A minibinder on the strands of a CARDB domain

The target is a CARDB domain-containing protein from Cyclobacteriaceae, possibly a single domain of it: MNFSTLTWIVFAGIQSVTSFSIQPEGIYDLEATEVIVNTTETGERYFAYVITNVGSEPAPAGSYEVFLSVNGKVISLDTKTSALDPGKSILYTSETKFSPDRKKKKLKYKLTIHTKDGNKSNNQHKGVVEWE

The starting binder has 83 residues: QKIEERFKRAFGDKYFEDDELEFFAKILVSILIKRGLLKEEDAEKYINLIIKVHKKYGLAIPKGAKIEDLIDVYKELIKKELQ

Co-folded model of the target and the binder:
């Protein structure tokens, strides 16, 4: 089996690195990578979003929070986050649907990552979805 | 190995409507293609396989899941389905 699950189990039971360093509590680099929008057959919109640790240090569990807001209202969040190793991503999905609004032709979205001690570059992703 | 239990731990207990599951499958396949783990020409095949295994095993999709965990579980389930 070349699946990472079995490889992970073997590594967890055996220290396999050529050198072992104690990682300081510290700096990780969480990126608000993208926001993805879907449209239902009736024209409703809903969202998924991705964050990625693009740094070289793990983000500890609970060290960050993730928020998606649309038109100024937080519609999805994760405030009890798991640890996130370098190069890994979390995919979030939101079930909140937005119906077309004749008065407001746009959905302004903002994906935000709040960290206590991490690198703050790339921690926000903003965009606009137009009704078409 | 309790694949179903690992899947519930990774995904929780929320079930998606059909359109939401299709959206999830499209997103995941899009990420795999962007990372060079899947060819664009195989996109529709793997979208349909993800939907099929999700329904077959009655899986829930949580509001947040590590993409590596998703990949590991789907690799195993799809391998079984293609047998």
């Amino acid at each position: 089996m070349n699946f990472s699950t079995l490889t992970w189990i073997v590594f967890a039971g055996i220290q396999s690195v050529t050198s072992f360093s104690i990682q300081p509590e510290g700096i990780y680099d969480l990126e608000a990578t993208e926001v993805i929008v879907n449209t239902t057959e009736t024209g409703e919109r809903y969202f998924a979003y991705v964050i990625t640790n693009v740094g070289s240090e793990p983000a500890p569990a609970g060290s960050y929070e993730v928020f998606l807001s649309v038109n100024g209202k937080v519609i999805s969040l994760d405030t009890k986050t798991s640890a996130l190793d370098p190069g890994k991503s979390i995919l979030y999905t939101s079930e909140t649907k937005f119906s077309p609004d004749r008065k407001k032709k746009k959905l302004k979205y903002k994906l935000t990552i709040h960290t206590k001690d991490g690198n703050k570059s790339n921690n926000q992703h903003k965009g606009v979805v137009e009704w078409e | 190995q309790k694949i179903e239990e690992r899947f519930k731990r990774a995904f929780g207990d929320k079930y998606f409507e059909d359109d939401e599951l299709e959206f999830f499958a499209k997103i995941l396949v899009s990420i795999l293609i962007k990372r060079g783990l899947l060819k664009e020409e195989d996109a529709e095949k793997y979208i349909n396989l993800i939907i099929k295994v999700h329904k077959k095993y009655g899986l829930a999709i949580p509001k947040g899941a590590k993409i590596e965990d998703l990949i590991d579980v789907y690799k195993e389930l799809i391998k079984k389905e293609l047998q």

The site is a face of β-strands bordered by loops. From the binder's second helix, F23, F24 and I27 cover a patch that includes target I36, Y46, A48 and L91, while binder D19 and E20 meet target Y46 and K97. A binder loop leading into the fourth helix pairs its backbone with the target strand running from K88 to T93. All structures and binding outcomes here come from computation, and none is measured. Each variant is compared with the working design, the best so far, and swaps always refer to the binder.

E68G removes a glutamate that rests against target K88. The swap is computed to be strongly unfavorable, and no reliable pose emerges. Losing an acid beside a lysine may be responsible, though glycine also tends to destabilize helices.

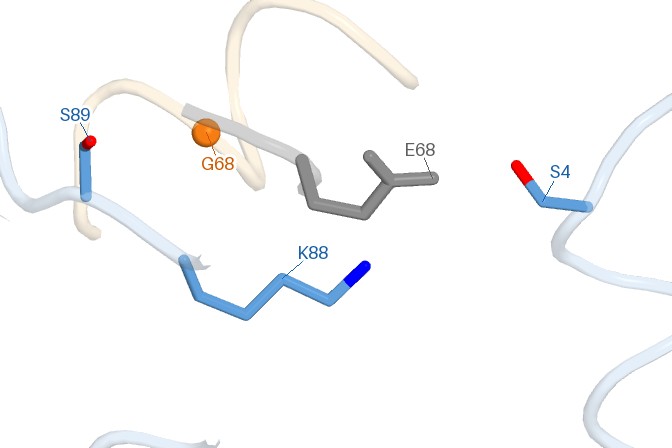
E68G is overlaid on the earlier pose near target K88 and S89, with the old side chain gray, the new one orange and target residues blue. The close-ups each come from a single predicted structure, whose polar contacts are dashed; the description keeps to bonds found in a majority of the models.

R6N+E68M replaces the same glutamate along with R6, which has no steady target contact. This variant is computed to be strongly unfavorable, again without a dependable pose. Methionine suits a helix, so the missing charge becomes a likelier explanation, although R6N may contribute.

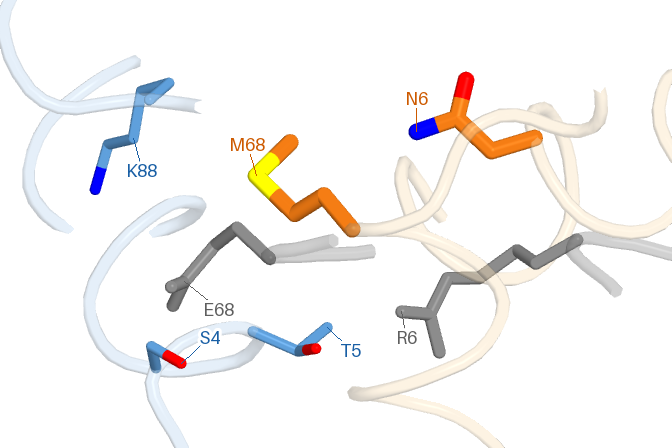
E68M, from R6N+E68M, is overlaid on the earlier pose near target S4, T5 and K88.

G64P+K66L alters the binder loop, where G64 grazes target I90, L91 and Y92, and K66 hydrogen-bonds to the backbone of target A83. The pair is computed to be favorable and becomes the working design. P64 packs on target Y92, L66 makes only light contact, and binder I67 reaches target V50, though binder K63 loses its backbone bond to target T93. Proline plausibly stiffens the loop while offering its ring to the tyrosine, but neither swap is tested alone.

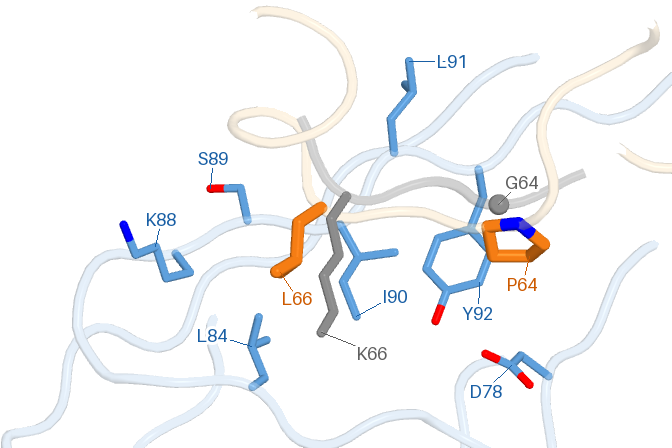
G64P+K66L is shown with target L84, I90 and Y92, the old binder overlaid on the new pose.

E20W+K26Y replaces E20, which contacts target Y46 and forms a salt bridge with target K97, and K26, which lies against target L6. The result is computed to be strongly unfavorable. With no trustworthy pose to inspect, the lost salt bridge and the added aromatic bulk both remain possible causes.

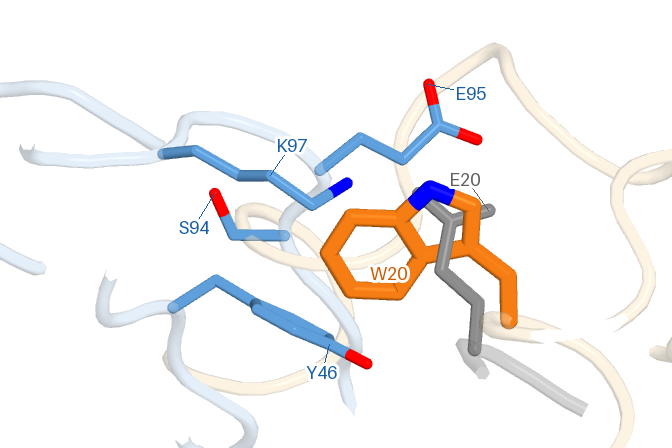
E20W is overlaid on the earlier pose near target Y46, E95 and K97.

I61G+L66D changes two lightly engaged loop residues, I61 near target T93 and E95, and L66 near target L84 and K88 to I90. It is computed to be unfavorable. The pose shifts, G61 has no steady contact, and D66 only brushes target K88 and S89. A looser loop with less nonpolar surface may explain the decline.

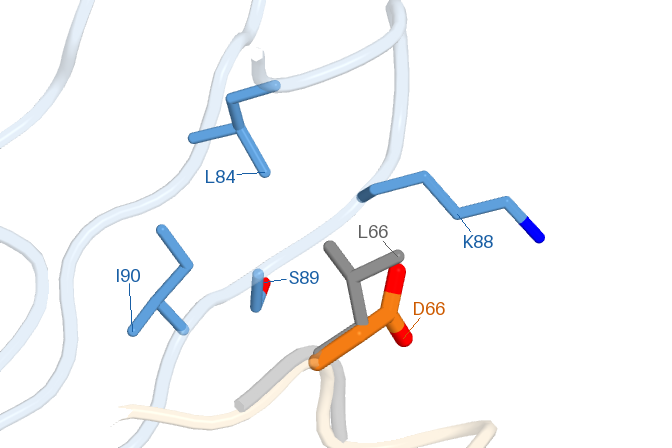
L66D is shown with target L84, K88, S89 and I90.

I61K changes only the isoleucine that skims target T93 and E95. Computed to be favorable, it joins the working design. K61 forms a salt bridge with target E95, and binder D19 gains one with target K97. A long, positive side chain probably suits this acidic spot better than a branched hydrocarbon.

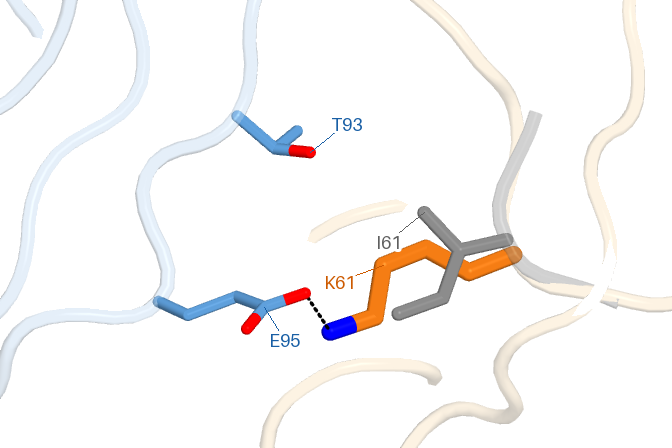
I61K is shown with target T93 and E95.

L66P+I67V replaces the loosely touching L66 and also I67, which packs on target V50, S89 and L91 and pairs its backbone with S89. The combination is computed to be favorable and is carried forward. In a shifted pose, P66 sits on target L84, while V67 keeps the backbone bond and packs on target S89 and I90. Binder R35 gains hydrogen bonds to target G87 and S89, and binder K61 to target T93, although binder A65 loses its backbone bond to target L91. The compact pair may let the loop settle differently along the strand.

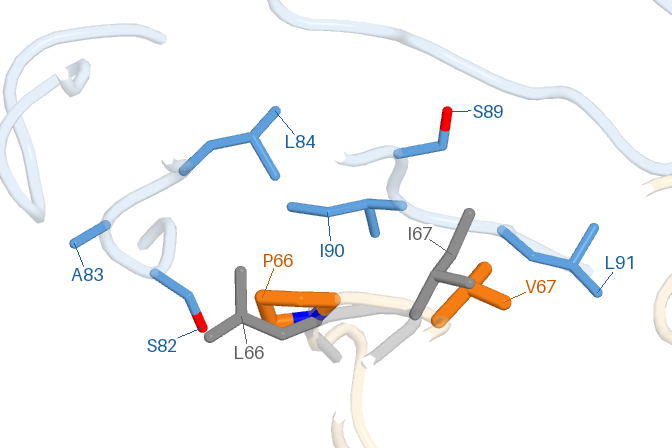
L66P+I67V is shown with target L84, S89, I90 and L91, the old binder overlaid on the new pose.

Y46F+E68R changes the binder's own Y46, which has no steady target contact, and the glutamate against target K88. This pair is computed to be strongly unfavorable. F46 stays off the interface, R68 puts a positive charge close to target K88, and binder K61 lets go of target T93. Repulsion is the likely cause, consistent with a preference for acid at position 68.

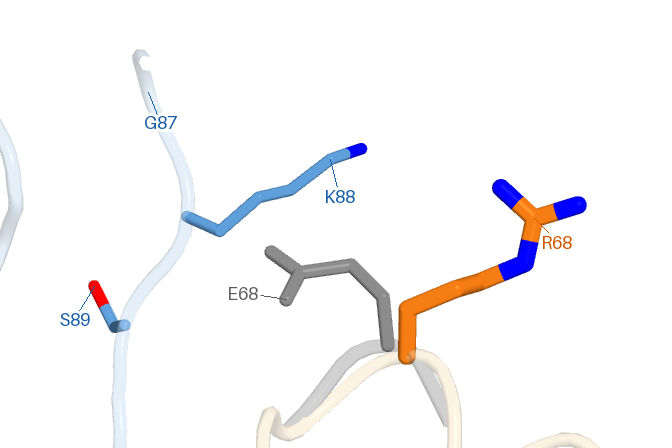
E68R is shown with target G87, K88 and S89.

E20I removes the glutamate that packs on target Y46 and pairs with target K97. On its own, this swap is computed to be unfavorable. I20 packs on target Y46 and E95, and binder D19 takes up a salt bridge with K97 but loses its hydrogen bonds to Y46. Nonpolar contact apparently cannot replace the arrangement the two acids share.

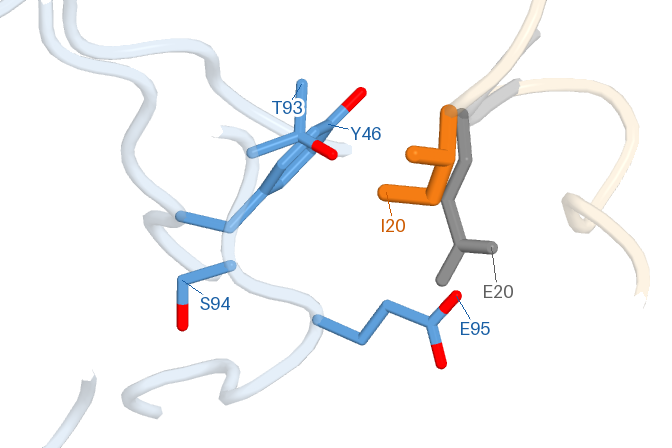
E20I is shown with target Y46, T93 and E95, the old binder overlaid on the new pose.

L37F+P66I swaps L37, which has no steady target contact, and the proline on target L84. The variant is computed to be unfavorable. F37 makes no steady contact either, I66 leans on target K88 instead, and hydrogen bonds from binder R35 to target G87 and binder K61 to target T93 disappear. Proline may be what holds the loop in its better arrangement, though L37F could also matter.

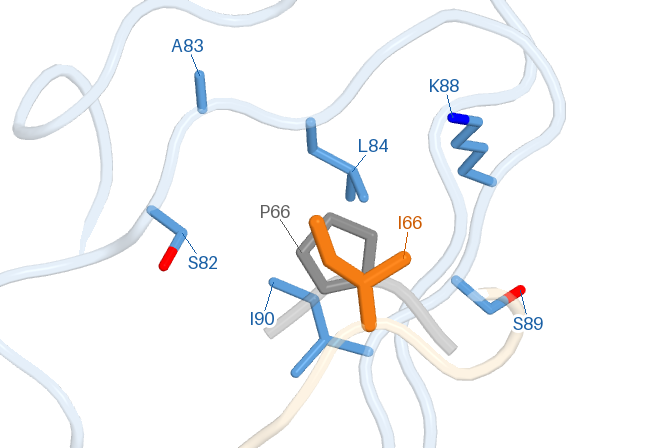
P66I is shown with target L84, K88, S89 and I90.

F16L+F23L replaces F16, which grazes target T93, and F23, which spreads over target I36, V37, N38, Y46 and A48. It is computed to be strongly unfavorable. L16 has no steady contact, and L23 retains only target N38 and Y46. Leucine seems too small to cover the surface spanned by the ring at 23, although losing F16 may add to the cost.

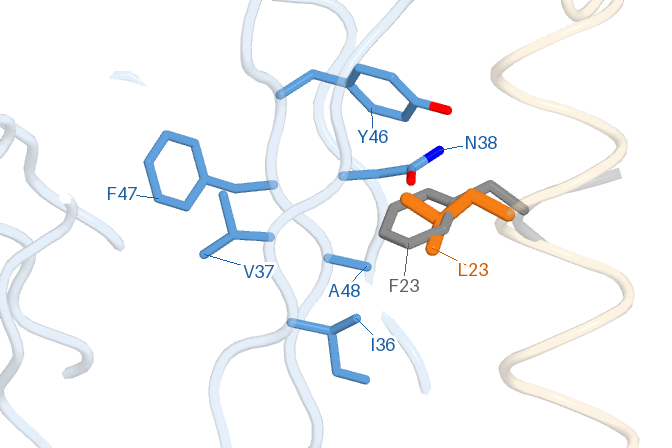
F23L is shown with target I36, V37, N38, Y46 and A48.

L32A trims a second-helix residue with no steady target contact. The swap is computed to be roughly neutral and is not kept. A32 is likewise off the interface, and some loop contacts rearrange with little net effect, suggesting that this leucine is dispensable.

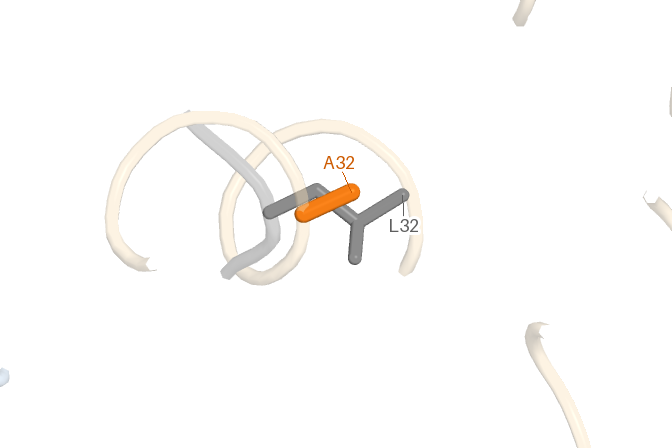
L32A is shown with the old binder overlaid on the new pose and no target residue near enough to draw.

F23M+R35S changes the broadly packed phenylalanine and the arginine that hydrogen-bonds to target G87 and S89. Together they are computed to be strongly unfavorable. The pose moves, M23 lies against target Y46, E95 and K97, and S35 has no steady contact. Binder E22 also ends up near the like-charged target E41. Both ends of the helix have probably lost an anchor.

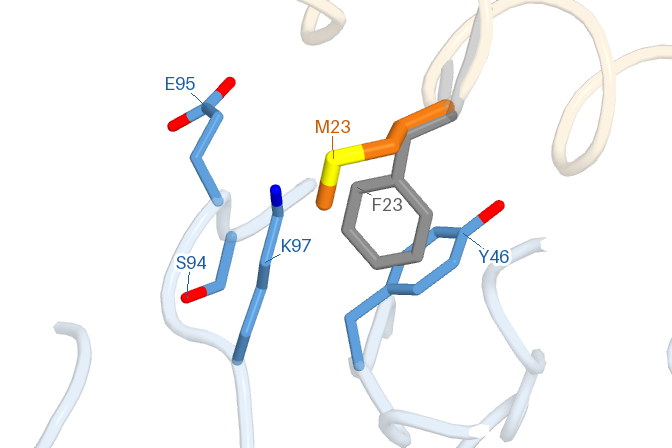
F23M is shown with target Y46, E95 and K97, the old binder overlaid on the new pose.

F23V+E68H replaces the ring over target I36 and Y46 and the acid beside target K88. The variant is computed to be strongly unfavorable and yields no convincing pose. Either swap could suffice, since valine is much smaller than phenylalanine and histidine offers no negative charge.

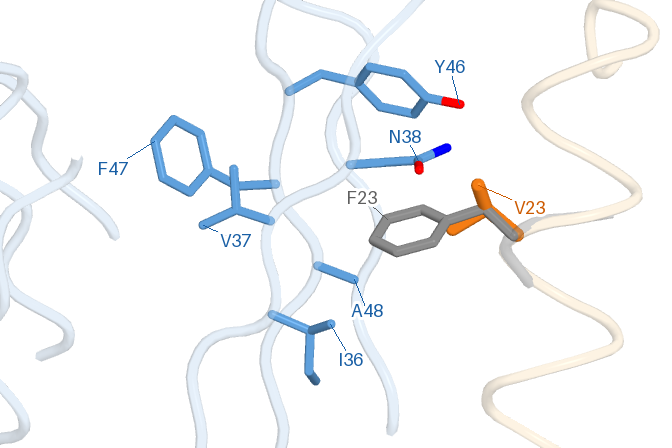
F23V is overlaid on the earlier pose near target I36, N38, Y46 and A48.

A65D+I71M changes A65, which lightly touches target S82 and S89 to L91, and I71, which has no steady target contact. This pair is computed to be favorable and enters the working design. D65 hydrogen-bonds to target S82 and binder V67 gains packing on target L91, while binder K61 releases target T93. The carboxylate is a natural partner for a serine hydroxyl, but M71, though still off the interface, could help through the binder's own packing.

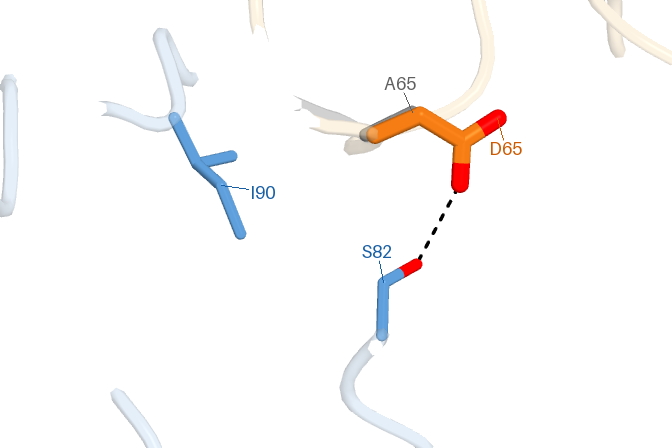
A65D is shown with target S82 and I90.

D19W+P66W replaces the aspartate hydrogen-bonded to target Y46 and the proline now resting on target L84 and K88. The outcome is computed to be strongly unfavorable, with no reliable pose. Tryptophan may simply be too large for one or both places.

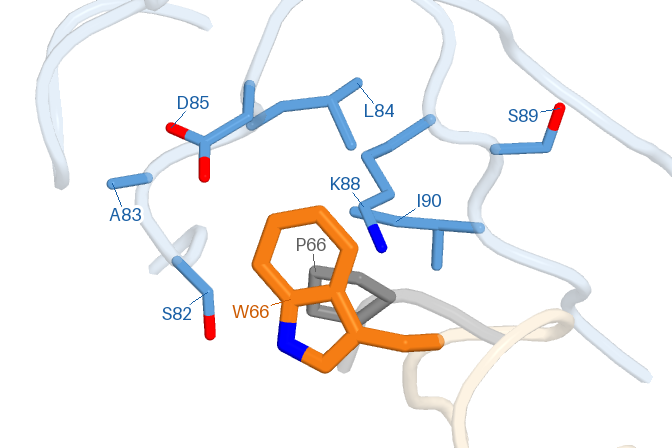
P66W is shown with target S82, L84, K88 and I90.

E68D shortens the acid that lies against target K88. It is computed to be about neutral, so glutamate stays. D68 still packs on K88. As the only tolerated swap tried here is the one that keeps the negative charge, charge appears to matter more than length.

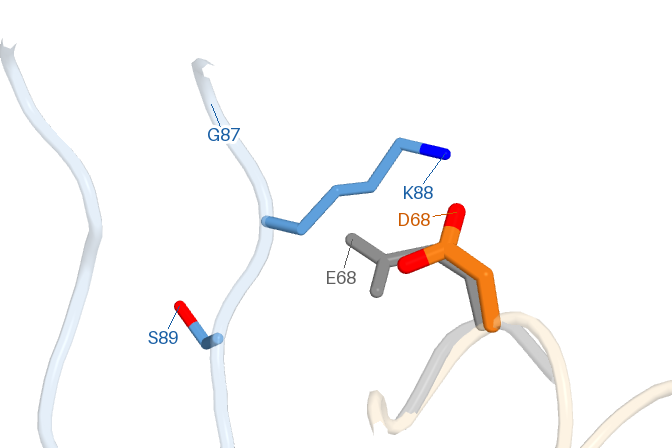
E68D is shown with target G87, K88 and S89.

E20Q+P66L neutralizes the salt-bridge partner of target K97 and replaces the proline on target L84 and K88. This is computed to be strongly unfavorable, and the pose becomes uncertain. Leucine served at 66 in earlier working designs, which casts suspicion on the lost charge, but the loop has since changed around it.

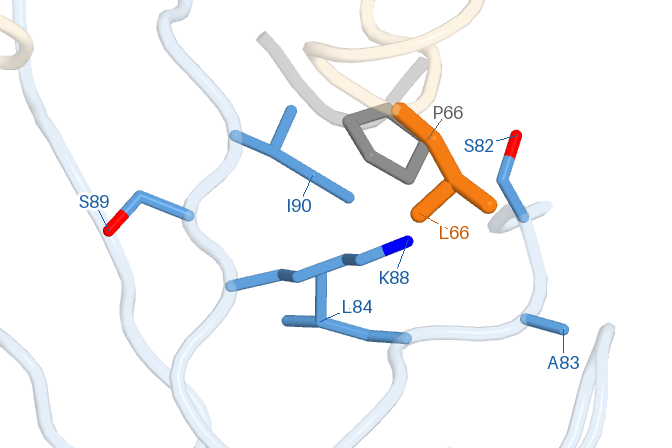
P66L is overlaid on the earlier pose near target L84, K88 and I90.

D19N converts the aspartate that hydrogen-bonds to target Y46 into an amide. The swap is computed to make little difference and is not adopted. N19 keeps those bonds and adds one to target N38, so this position seems to need hydrogen bonding more than charge.

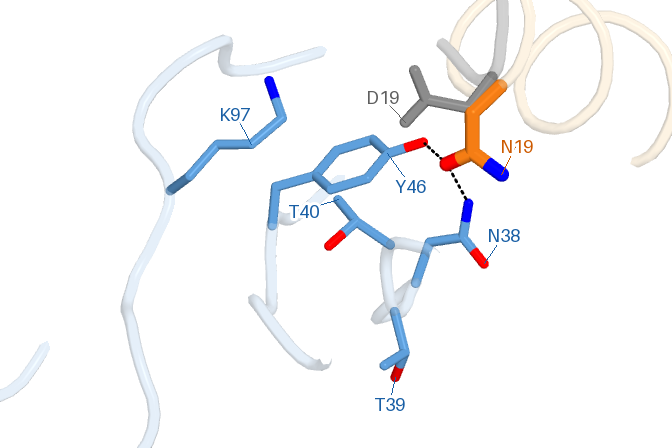
D19N is shown with target N38, Y46 and K97.

The best design overall carries I61K+G64P+A65D+K66P+I67V+I71M. It is predicted to bind far better than the start, with a confidently modelled interface.

Its sequence is: QKIEERFKRAFGDKYFEDDELEFFAKILVSILIKRGLLKEEDAEKYINLIIKVHKKYGLAKPKPDPVEDLMDVYKELIKKELQ

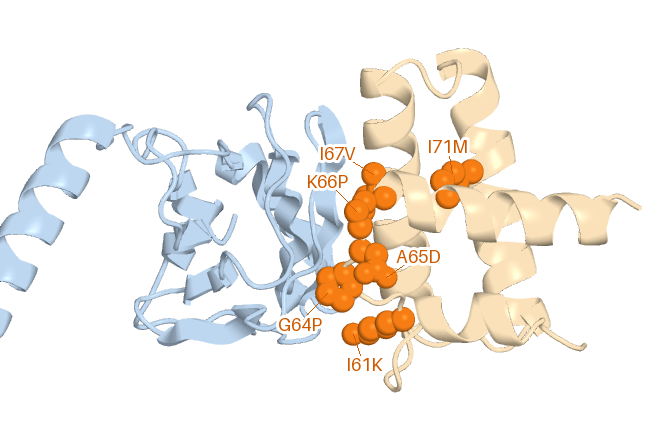
The final complex has the target in pale blue and the binder in pale orange, with side chains that differ from the start as orange spheres.

For this target, the predictions favor a nonpolar center ringed by matched polar groups. Binder F23 supplies a broad ring over target I36, Y46 and A48, supported by binder F24 and I27 on target L91 and binder I31 on target V50. Around them, the preference is for acids at binder 20 and 68, facing target K97 and K88, lysine at binder 61 facing target E95, and a small hydrogen-bonding side chain at binder 19 for target Y46. Binder K14 and K34 add salt bridges to target E95 and E34, and binder R35 bonds to target G87 and S89.

Along the target strand, the favored binder has prolines at 64 and 66 against target Y92 and L84, aspartate at 65 for target S82, and valine at 67 pairing its backbone with target S89, though these arrive in paired swaps and their separate worth is uncertain. The predictions argue against removing either key acid, placing a positive charge beside target K88, replacing F23 with a nonaromatic side chain, or crowding the rim of the interface with tryptophan.